The target is a DUF1579 domain-containing protein from Alphaproteobacteria.

Target sequence: MTMRTKLSLAISLASALTISDAAMGDDANAAAEDARYDFMLGVWELEAATMQPDQSLMPGTGVMTVYPVHEGQSLQADMQVEFEDGTGFIGTTMRTYDYANGNWAVSWIPAGAQAAAGAVANWQDDRMVEIWPAGEDRMGAFENTLTVSEITEDRFVVSADRHYVNGPTIEGVWRYVATRRSDDEMAH

Starting minibinder: MKTAIERYKDFDAQLGPYRKFDDEDRATFDRLRAQLFASTDPAEQLAIYREIASHVFEGGLFGNL

Modelled complex:
Amino acid sequence: MTMRTKLSLAISLASALTISDAAMGDDANAAAEDARYDFMLGVWELEAATMQPDQSLMPGTGVMTVYPVHEGQSLQADMQVEFEDGTGFIGTTMRTYDYANGNWAVSWIPAGAQAAAGAVANWQDDRMVEIWPAGEDRMGAFENTLTVSEITEDRFVVSADRHYVNGPTIEGVWRYVATRRSDDEMAH
Amino acid sequence: MKTAIERYKDFDAQLGPYRKFDDEDRATFDRLRAQLFASTDPAEQLAIYREIASHVFEGGLFGNL
């Protein structure tokens, strides 16, 4: 889709100056925000790590496949990760732009889950920031901030930090580097 | 390379001031800490440190769902 399509909505000179500018401003902003996760479309090889209670990192590898669903209204990301200790997970993330609130609704549903976890996401400068809801452990209540950064056509980085309400910030409790699976690799 | 005792001390310095206890958890923690410092076996020390940590910090992205 091009900016010329939105400009072609001009009807008259006075209407074009008033209505077209406002409509293009609102439509262009919303369209730009609705496209923020489009870089994720495709198949990705993951190099991941999860932080253990002892704060050591457990490495893992995985695959994530991201595709549009609901007639393009949402992006579905199916992720599978296996860690070096033989544990792992499978789950699905759904991402939908919320036009009413001007942000993204994000949902995580691990395999076998009877409920989803949800987040709100906003684009900030050159990265997406997802705020994942409060949890609790013996350190108290916390919130996780997940950042998607270093975004290129064939690579991006995810890192999540844990923010305890009345406690420390623990960086990198979950992290991965995604590398796009090439057409050659998918054909073979 | 840090020993399990050194790792516990770093962990306790970072997280200890914020740890929440009920009475039963405190008794368990005190027992494990005493066992850690009494141990002379590095493998046993590492296992005890990991046990202590698992009662404090749930790691990972979501902890519990």

All structures and binding outcomes here are computed predictions, not measurements.

What's the verdict on the binder mutations Leu15 to Tyr, Asp30 to Asn and Val56 to Ile? Leu15 and Val56 rest on the target's Met139, while Asp30 has no steady contact.

Prediction: Unfavourable, with weaker binding. Tyr15 adds the target's Gln55, Pro168 and Ile170, and Ile56 a backbone hydrogen bond to its Arg138. However, binder Tyr18 loses the target's Gly167 and Pro168, which may offset the gains.

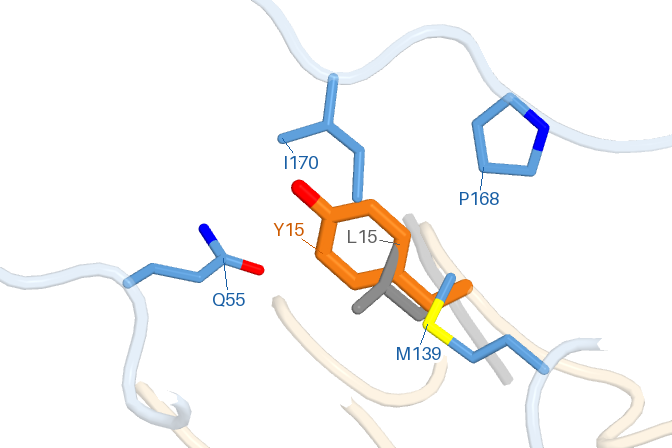
Leu15 to Tyr, with the old side chain gray, the new one orange, and target Gln55, Met139, Pro168 and Ile170 blue. Each close-up shows one of several predicted models, with close polar atoms joined by dashes; a bond that most other predictions lack is treated as absent in the text.

What's the binding outcome of Leu15 to Ala with Arg50 to Glu? Leu15 touches the target's Met139, and Arg50, in helix 3, forms a salt bridge with its Asp54.

Prediction: A large reduction. Ala15 still reaches Met139, but Glu50 puts a negative charge beside Asp54, probably turning attraction into repulsion.

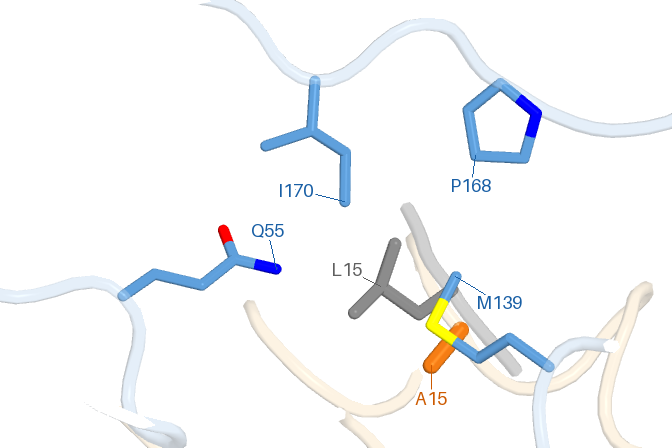
Leu15 to Ala near target Gln55, Met139, Pro168 and Ile170.

Could Val56 to Ala with Leu65 to Ile boost predicted affinity? Val56 lies against the target's Met139, and the terminal Leu65 against its Trp108 and Pro110.

Prediction: No, binding likely falls sharply. Ile65 moves to the target's Trp174 and Tyr176, and Ala56 only grazes Met139. Lost hydrophobic cover is a plausible cause.

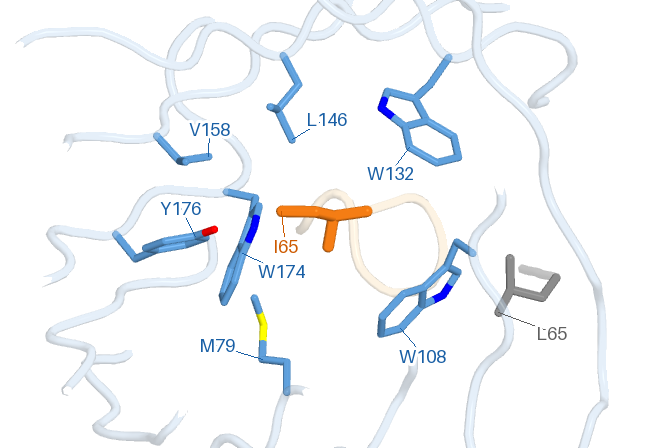
Leu65 to Ile near target Trp108, Trp174 and Tyr176, with the old binder laid onto the new pose.

What's the verdict on Ser54 to Asn with Leu61 to Glu? Ser54 touches the target's Pro53. Leu61, in the tail, contacts its Asn144 and Trp174 and makes backbone hydrogen bonds to Asn144 and Arg162.

Prediction: Favourable, with improved binding, so both mutations are kept. Asn54 stays on Pro53, while Glu61 hardly reaches Arg162. The pose shifts, bringing binder Arg19 against the target's Met139, and binder Phe21 and Asp25 against its Arg138. The shift may matter more than either new side chain.

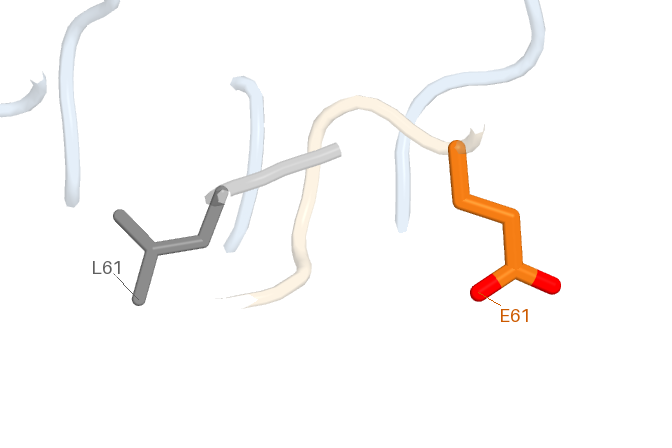
Leu61 to Glu, with the old binder laid onto the new pose and no target residue close enough to draw.

What's the binding outcome of Arg19 to Phe with His55 to Phe? In the best design so far, loop residue Arg19 touches the target's Met139, and His55 lies against and hydrogen-bonds to its Arg138.

Prediction: An improvement, and both are carried forward. Phe19 keeps Met139, and Phe55 keeps its packing and backbone bond with Arg138, losing the side-chain bond. Aromatic rings generally suit methionine and arginine, though neither mutation can be credited alone.

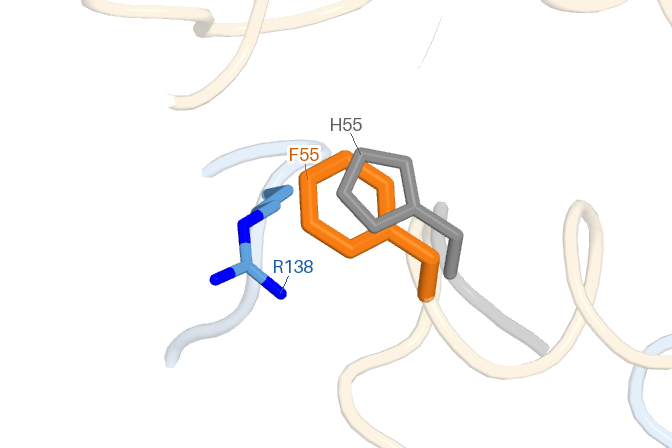
His55 to Phe beside target Arg138.

Could Arg7 to Asn with Leu15 to Val, both in helix 1, boost predicted affinity? Arg7 makes a salt bridge with the target's Asp54 and hydrogen-bonds to its backbone. Leu15 touches the target's Met139.

Prediction: No, binding likely drops steeply. Val15 retains Met139, but the short, neutral Asn7 has no steady partner, suggesting that the lost grip on Asp54 is costly.

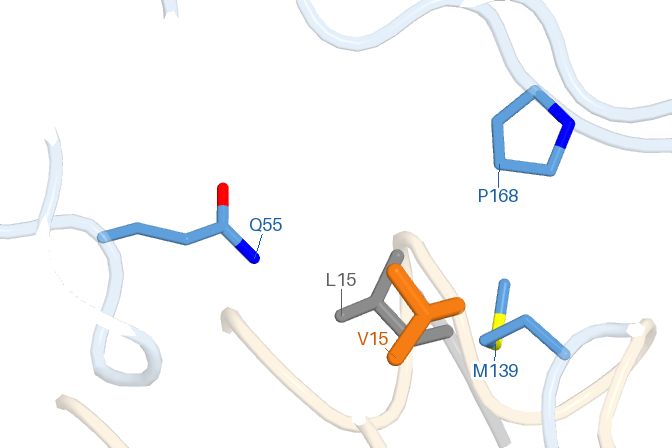
Leu15 to Val near target Gln55, Met139 and Pro168.

What's the verdict on Arg7 to Lys with Phe11 to Arg? Arg7 holds the target's Asp54, while Phe11 only brushes its Pro53 and Gln55.

Prediction: Unfavourable, with much weaker binding. Arg11 hydrogen-bonds to Gln55 and the Pro53 backbone, but Lys7 makes no lasting contact. Positive charge alone may not replace arginine's broad hydrogen-bonding group.

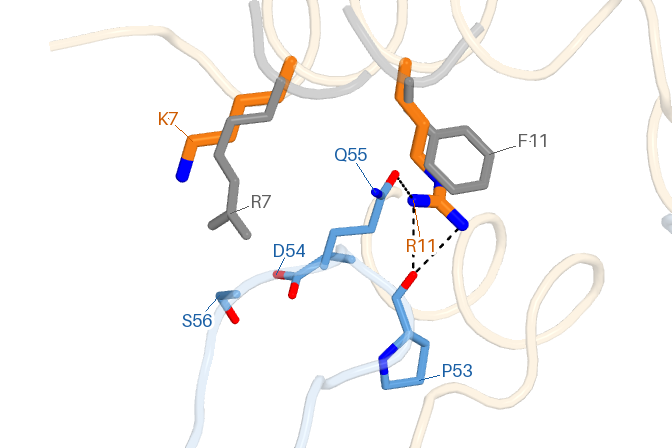
Phe11 to Arg and Arg7 to Lys near target Pro53, Asp54 and Gln55.

What's the binding outcome of Leu15 to Phe, Asn54 to Ser and Glu61 to Leu? Leu15 touches the target's Met139, Asn54 touches its Pro53, and Glu61 skims its Arg162.

Prediction: An improvement, making this the best design so far. Ser54 and Leu61 restore the starting residues, but Leu61 now lies against the target's Met51, Pro53, Arg162 and Val173. Phe15 spans its Gln55, Met139, Pro168 and Ile170. Broader hydrophobic packing probably helps. Unlike the Tyr15 candidate, this one keeps binder Tyr18 on the target's Gly167 and Pro168.

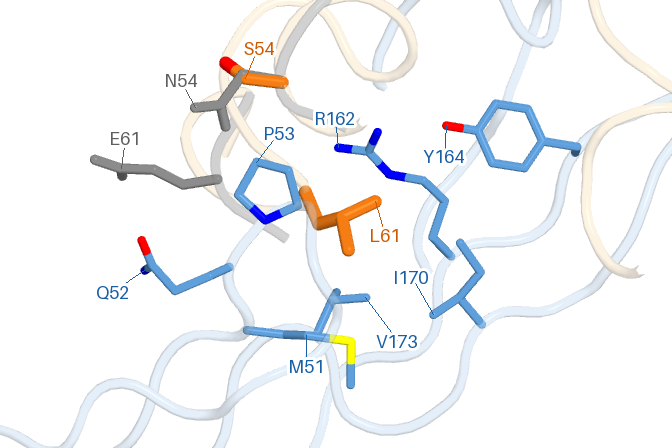
Glu61 to Leu and Asn54 to Ser near target Met51, Pro53, Arg162 and Val173, with the old binder laid onto the new pose.

Could Phe11 to Leu with Arg50 to Phe boost predicted affinity? Phe11 grazes the target's Pro53, and Arg50 pairs with its Asp54.

Prediction: No, binding likely weakens greatly. Leu11 has no steady contact, and Phe50 settles on the target's Gln52 and Pro53. That packing apparently cannot repay the lost salt bridge and the hydrogen bonds lost by binder Arg7 and Gln14.

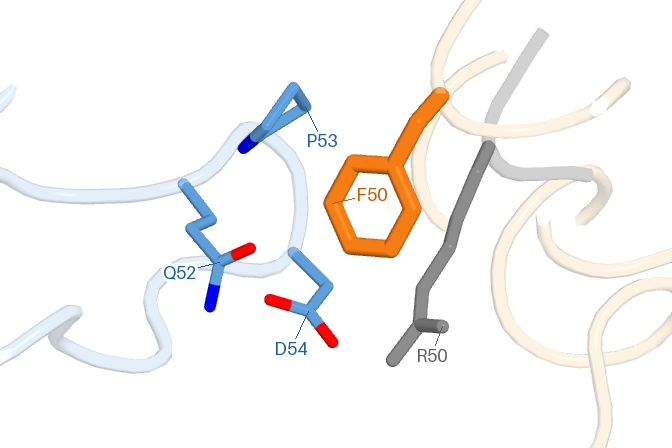
Arg50 to Phe near target Gln52, Pro53 and Asp54.

What's the verdict on Phe15 to Thr, Phe55 to Tyr and Leu61 to Lys? Phe15 covers the target's patch around Met139 and Pro168, Phe55 meets its Arg138, and Leu61 sits among its Met51, Pro53, Arg162 and Val173.

Prediction: Unfavourable, with far weaker binding. Tyr55 preserves its contacts, but Thr15 keeps only Met139 and Lys61 scarcely touches the target. Reduced hydrophobic packing is the likely cost.

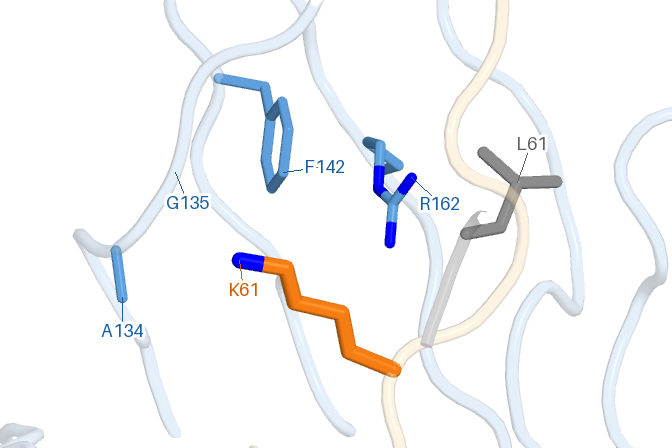
Leu61 to Lys near target Phe142 and Arg162, with the old binder laid onto the new pose.

What's the binding outcome of Ala53 to His with Leu65 to Gln? Ala53, in helix 3, nestles against the target's Pro53 and Asp54, and Leu65 rests on its Trp132.

Prediction: A large reduction. Gln65 finds no stable partner. His53 hydrogen-bonds to the Pro53 backbone, but binder Arg7 and Gln14 lose their hydrogen bonds to the target's Asp54 and Gln55, perhaps through crowding.

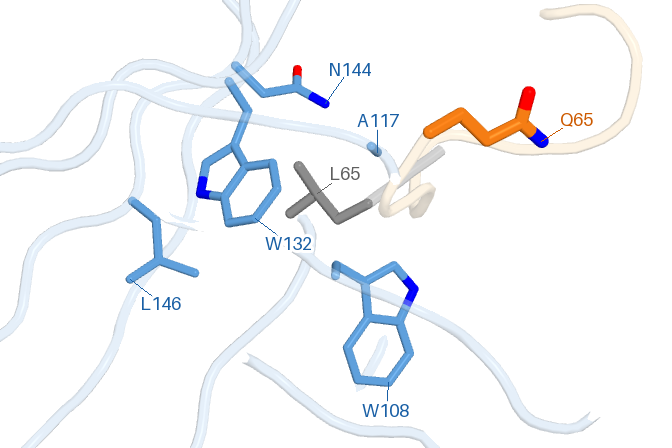
Leu65 to Gln near target Trp108 and Trp132.

Could Ala53 to Lys with Asn64 to Gln boost predicted affinity? Ala53 touches the target's Pro53 and Asp54, while Asn64 has no steady contact.

Prediction: No, binding likely falls a long way. Gln64 brushes the target's Trp132. Lys53 hydrogen-bonds to its Asp54 and Gln55, seemingly displacing binder Arg7 and Gln14 from those partners.

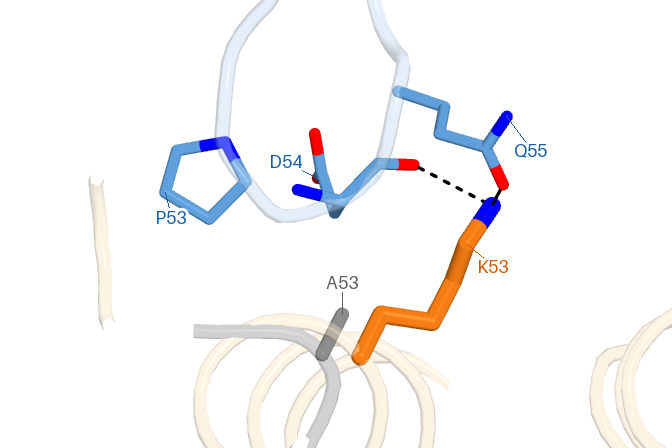
Ala53 to Lys near target Pro53, Asp54 and Gln55.

What's the verdict on Tyr18 to Pro with Phe62 to His? Tyr18, in helix 1, covers the target's Met139, Gly167 and Pro168. Phe62 lies on its Phe89 and Trp174.

Prediction: Unfavourable, with much weaker binding. His62 keeps both aromatic partners and adds a hydrogen bond to the target's Thr50. Pro18 only skims Met139 and may distort the helix, making it the likelier cause.

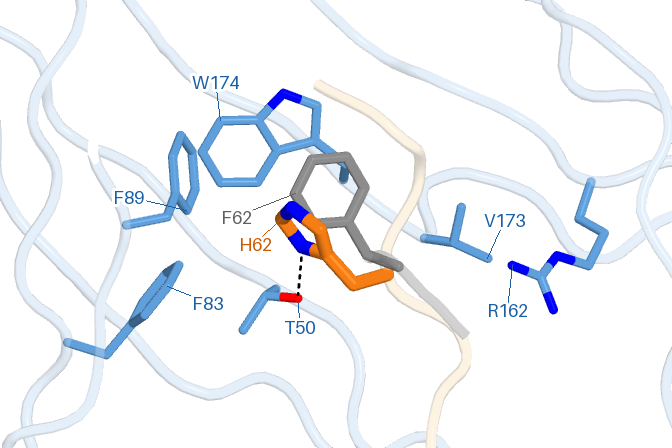
Phe62 to His near target Thr50, Phe89 and Trp174.

What's the binding outcome of Val56 to Pro with Leu65 to Lys? Val56 touches the target's Met139 and makes a backbone hydrogen bond with its Arg138. Leu65 touches its Trp132.

Prediction: A large reduction. Pro56 keeps those contacts but may strain helix 3. Lys65 reaches the target's Trp108 and Trp132, yet sits near its Arg95, where like charges probably repel.

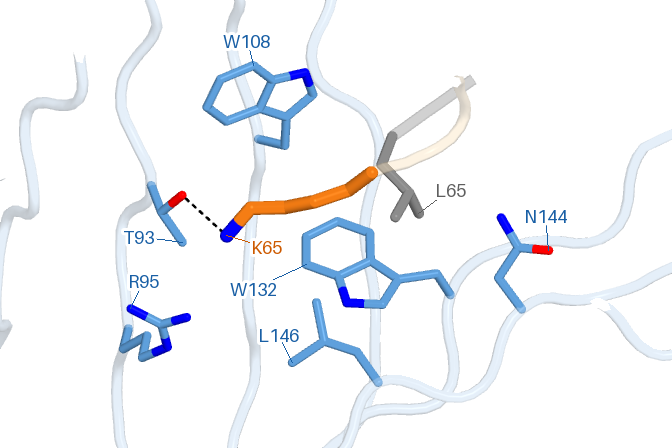
Leu65 to Lys near target Arg95, Trp108 and Trp132.

Could Tyr18 to Gln, Phe21 to Asp and Asn64 to Leu boost predicted affinity? Tyr18 covers the target's Met139, Gly167 and Pro168, Phe21 leans on its Arg138, and Asn64 has no regular partner.

Prediction: No, binding likely declines sharply. Leu64 gains the target's Trp108, but Gln18 loses Pro168, and Asp21 forms no salt bridge with Arg138. Losing the aromatic rings probably outweighs the gain.

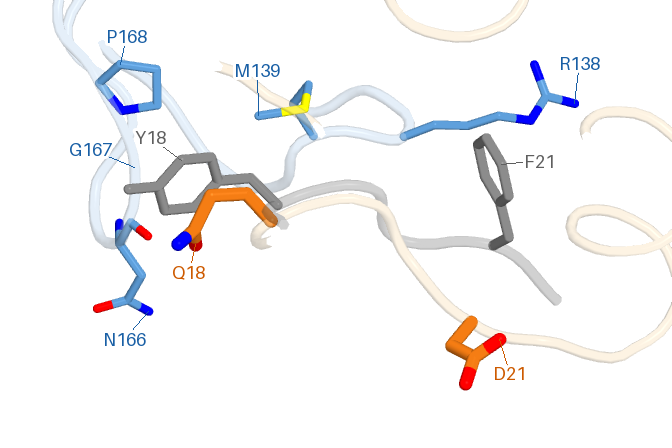
Tyr18 to Gln and Phe21 to Asp near target Arg138, Met139 and Pro168.

What's the verdict on Phe15 to Lys with Phe55 to Trp? Phe15 spans the target's Gln55, Met139, Pro168 and Ile170, and Phe55 rests on its Arg138.

Prediction: Unfavourable, with far weaker binding. The pose shifts, and Trp55 keeps Arg138 while Lys15 makes no steady contact. A charge seems ill suited to that mostly nonpolar patch.

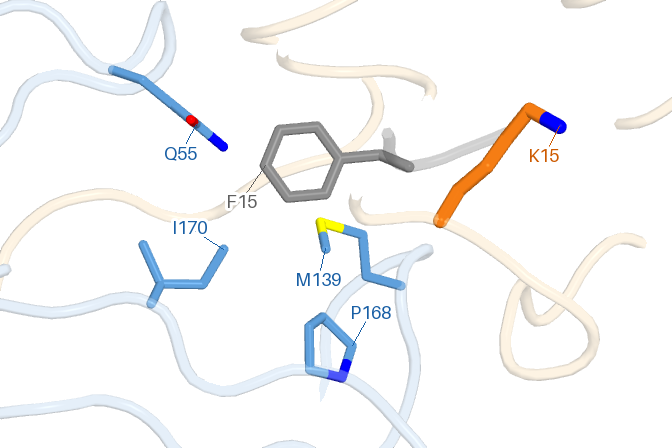
Phe15 to Lys near target Gln55, Met139, Pro168 and Ile170.

What's the binding outcome of Tyr18 to Asp with Ala53 to Gly? Tyr18 touches the target's Met139, Gly167 and Pro168, and Ala53 its Pro53 and Asp54.

Prediction: A reduction. Asp18 retains Met139 and Pro168, Gly53 hardly reaches Pro53, and binder Gln14 loses its hydrogen bond to the target's Gln55. Both smaller residues probably loosen the fit.

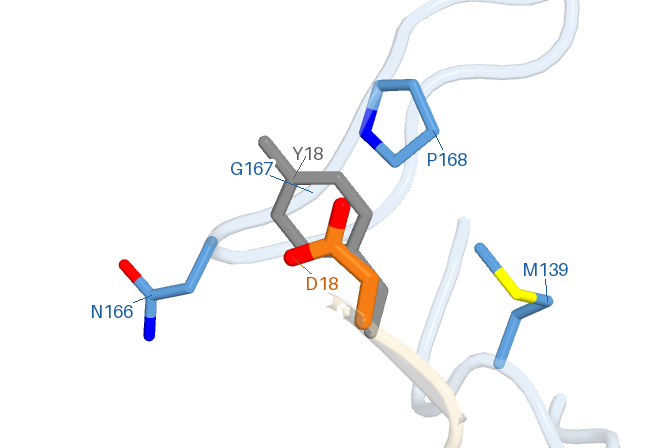
Tyr18 to Asp near target Met139, Gly167 and Pro168.

Could Phe15 to Leu, Tyr49 to Asp and Ala53 to Tyr boost predicted affinity? Phe15 covers the target's patch around Met139, Tyr49 touches its Asp54, and Ala53 its Pro53 and Asp54.

Prediction: No, binding likely drops greatly. Leu15 keeps only Met139, and Asp49 loses contact. Tyr53 retains its partners, but binder Arg7 and Gln14 again lose hydrogen bonds, suggesting crowding.

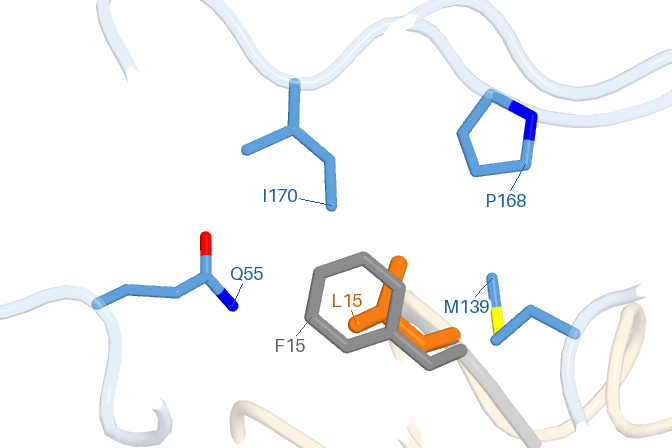
Phe15 to Leu near target Gln55, Met139, Pro168 and Ile170.

The best design overall is the eighth candidate, predicted to bind far better than the start. Its interface is confidently modelled, and its net mutations are Leu15 to Phe, Arg19 to Phe and His55 to Phe.

Final sequence: MKTAIERYKDFDAQFGPYFKFDDEDRATFDRLRAQLFASTDPAEQLAIYREIASFVFEGGLFGNL

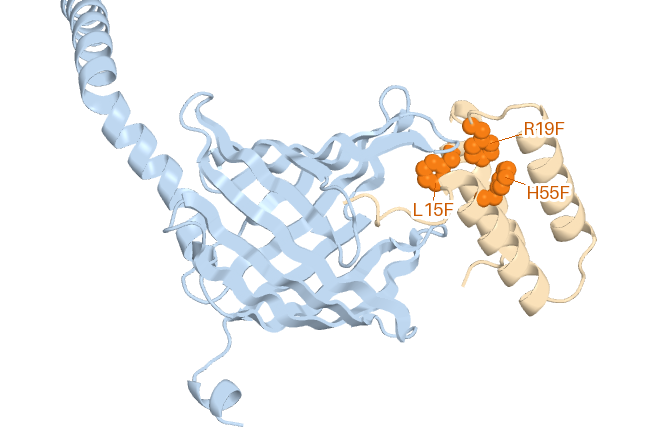
The whole final complex, with the target pale blue, the binder pale orange and side chains that differ from the start as orange spheres.

Since every candidate combines mutations, preferences at single positions remain inferences. The predictions favor arginines at binder positions 7 and 50 to hold the target's Asp54, with Tyr49 alongside, Gln14 bonding to the target's Gln55, and a small Ala53 that leaves them room. Around the target's Arg138, Met139 and Pro168, they favor aromatic rings at binder positions 15, 18, 19, 21 and 55, supported by Val56, Phe57 and a salt bridge from Asp25. In the tail, they favor hydrophobic Leu61, Phe62 and Leu65 against the target's strands, although Glu61 also appears in improved candidates.

The predictions argue against an acid at binder position 50, bulk at 53, small or charged residues at 15, polar residues at 65, and prolines at 18 or 56. New contacts tend not to pay when they displace the bonds to the target's Asp54 and Gln55.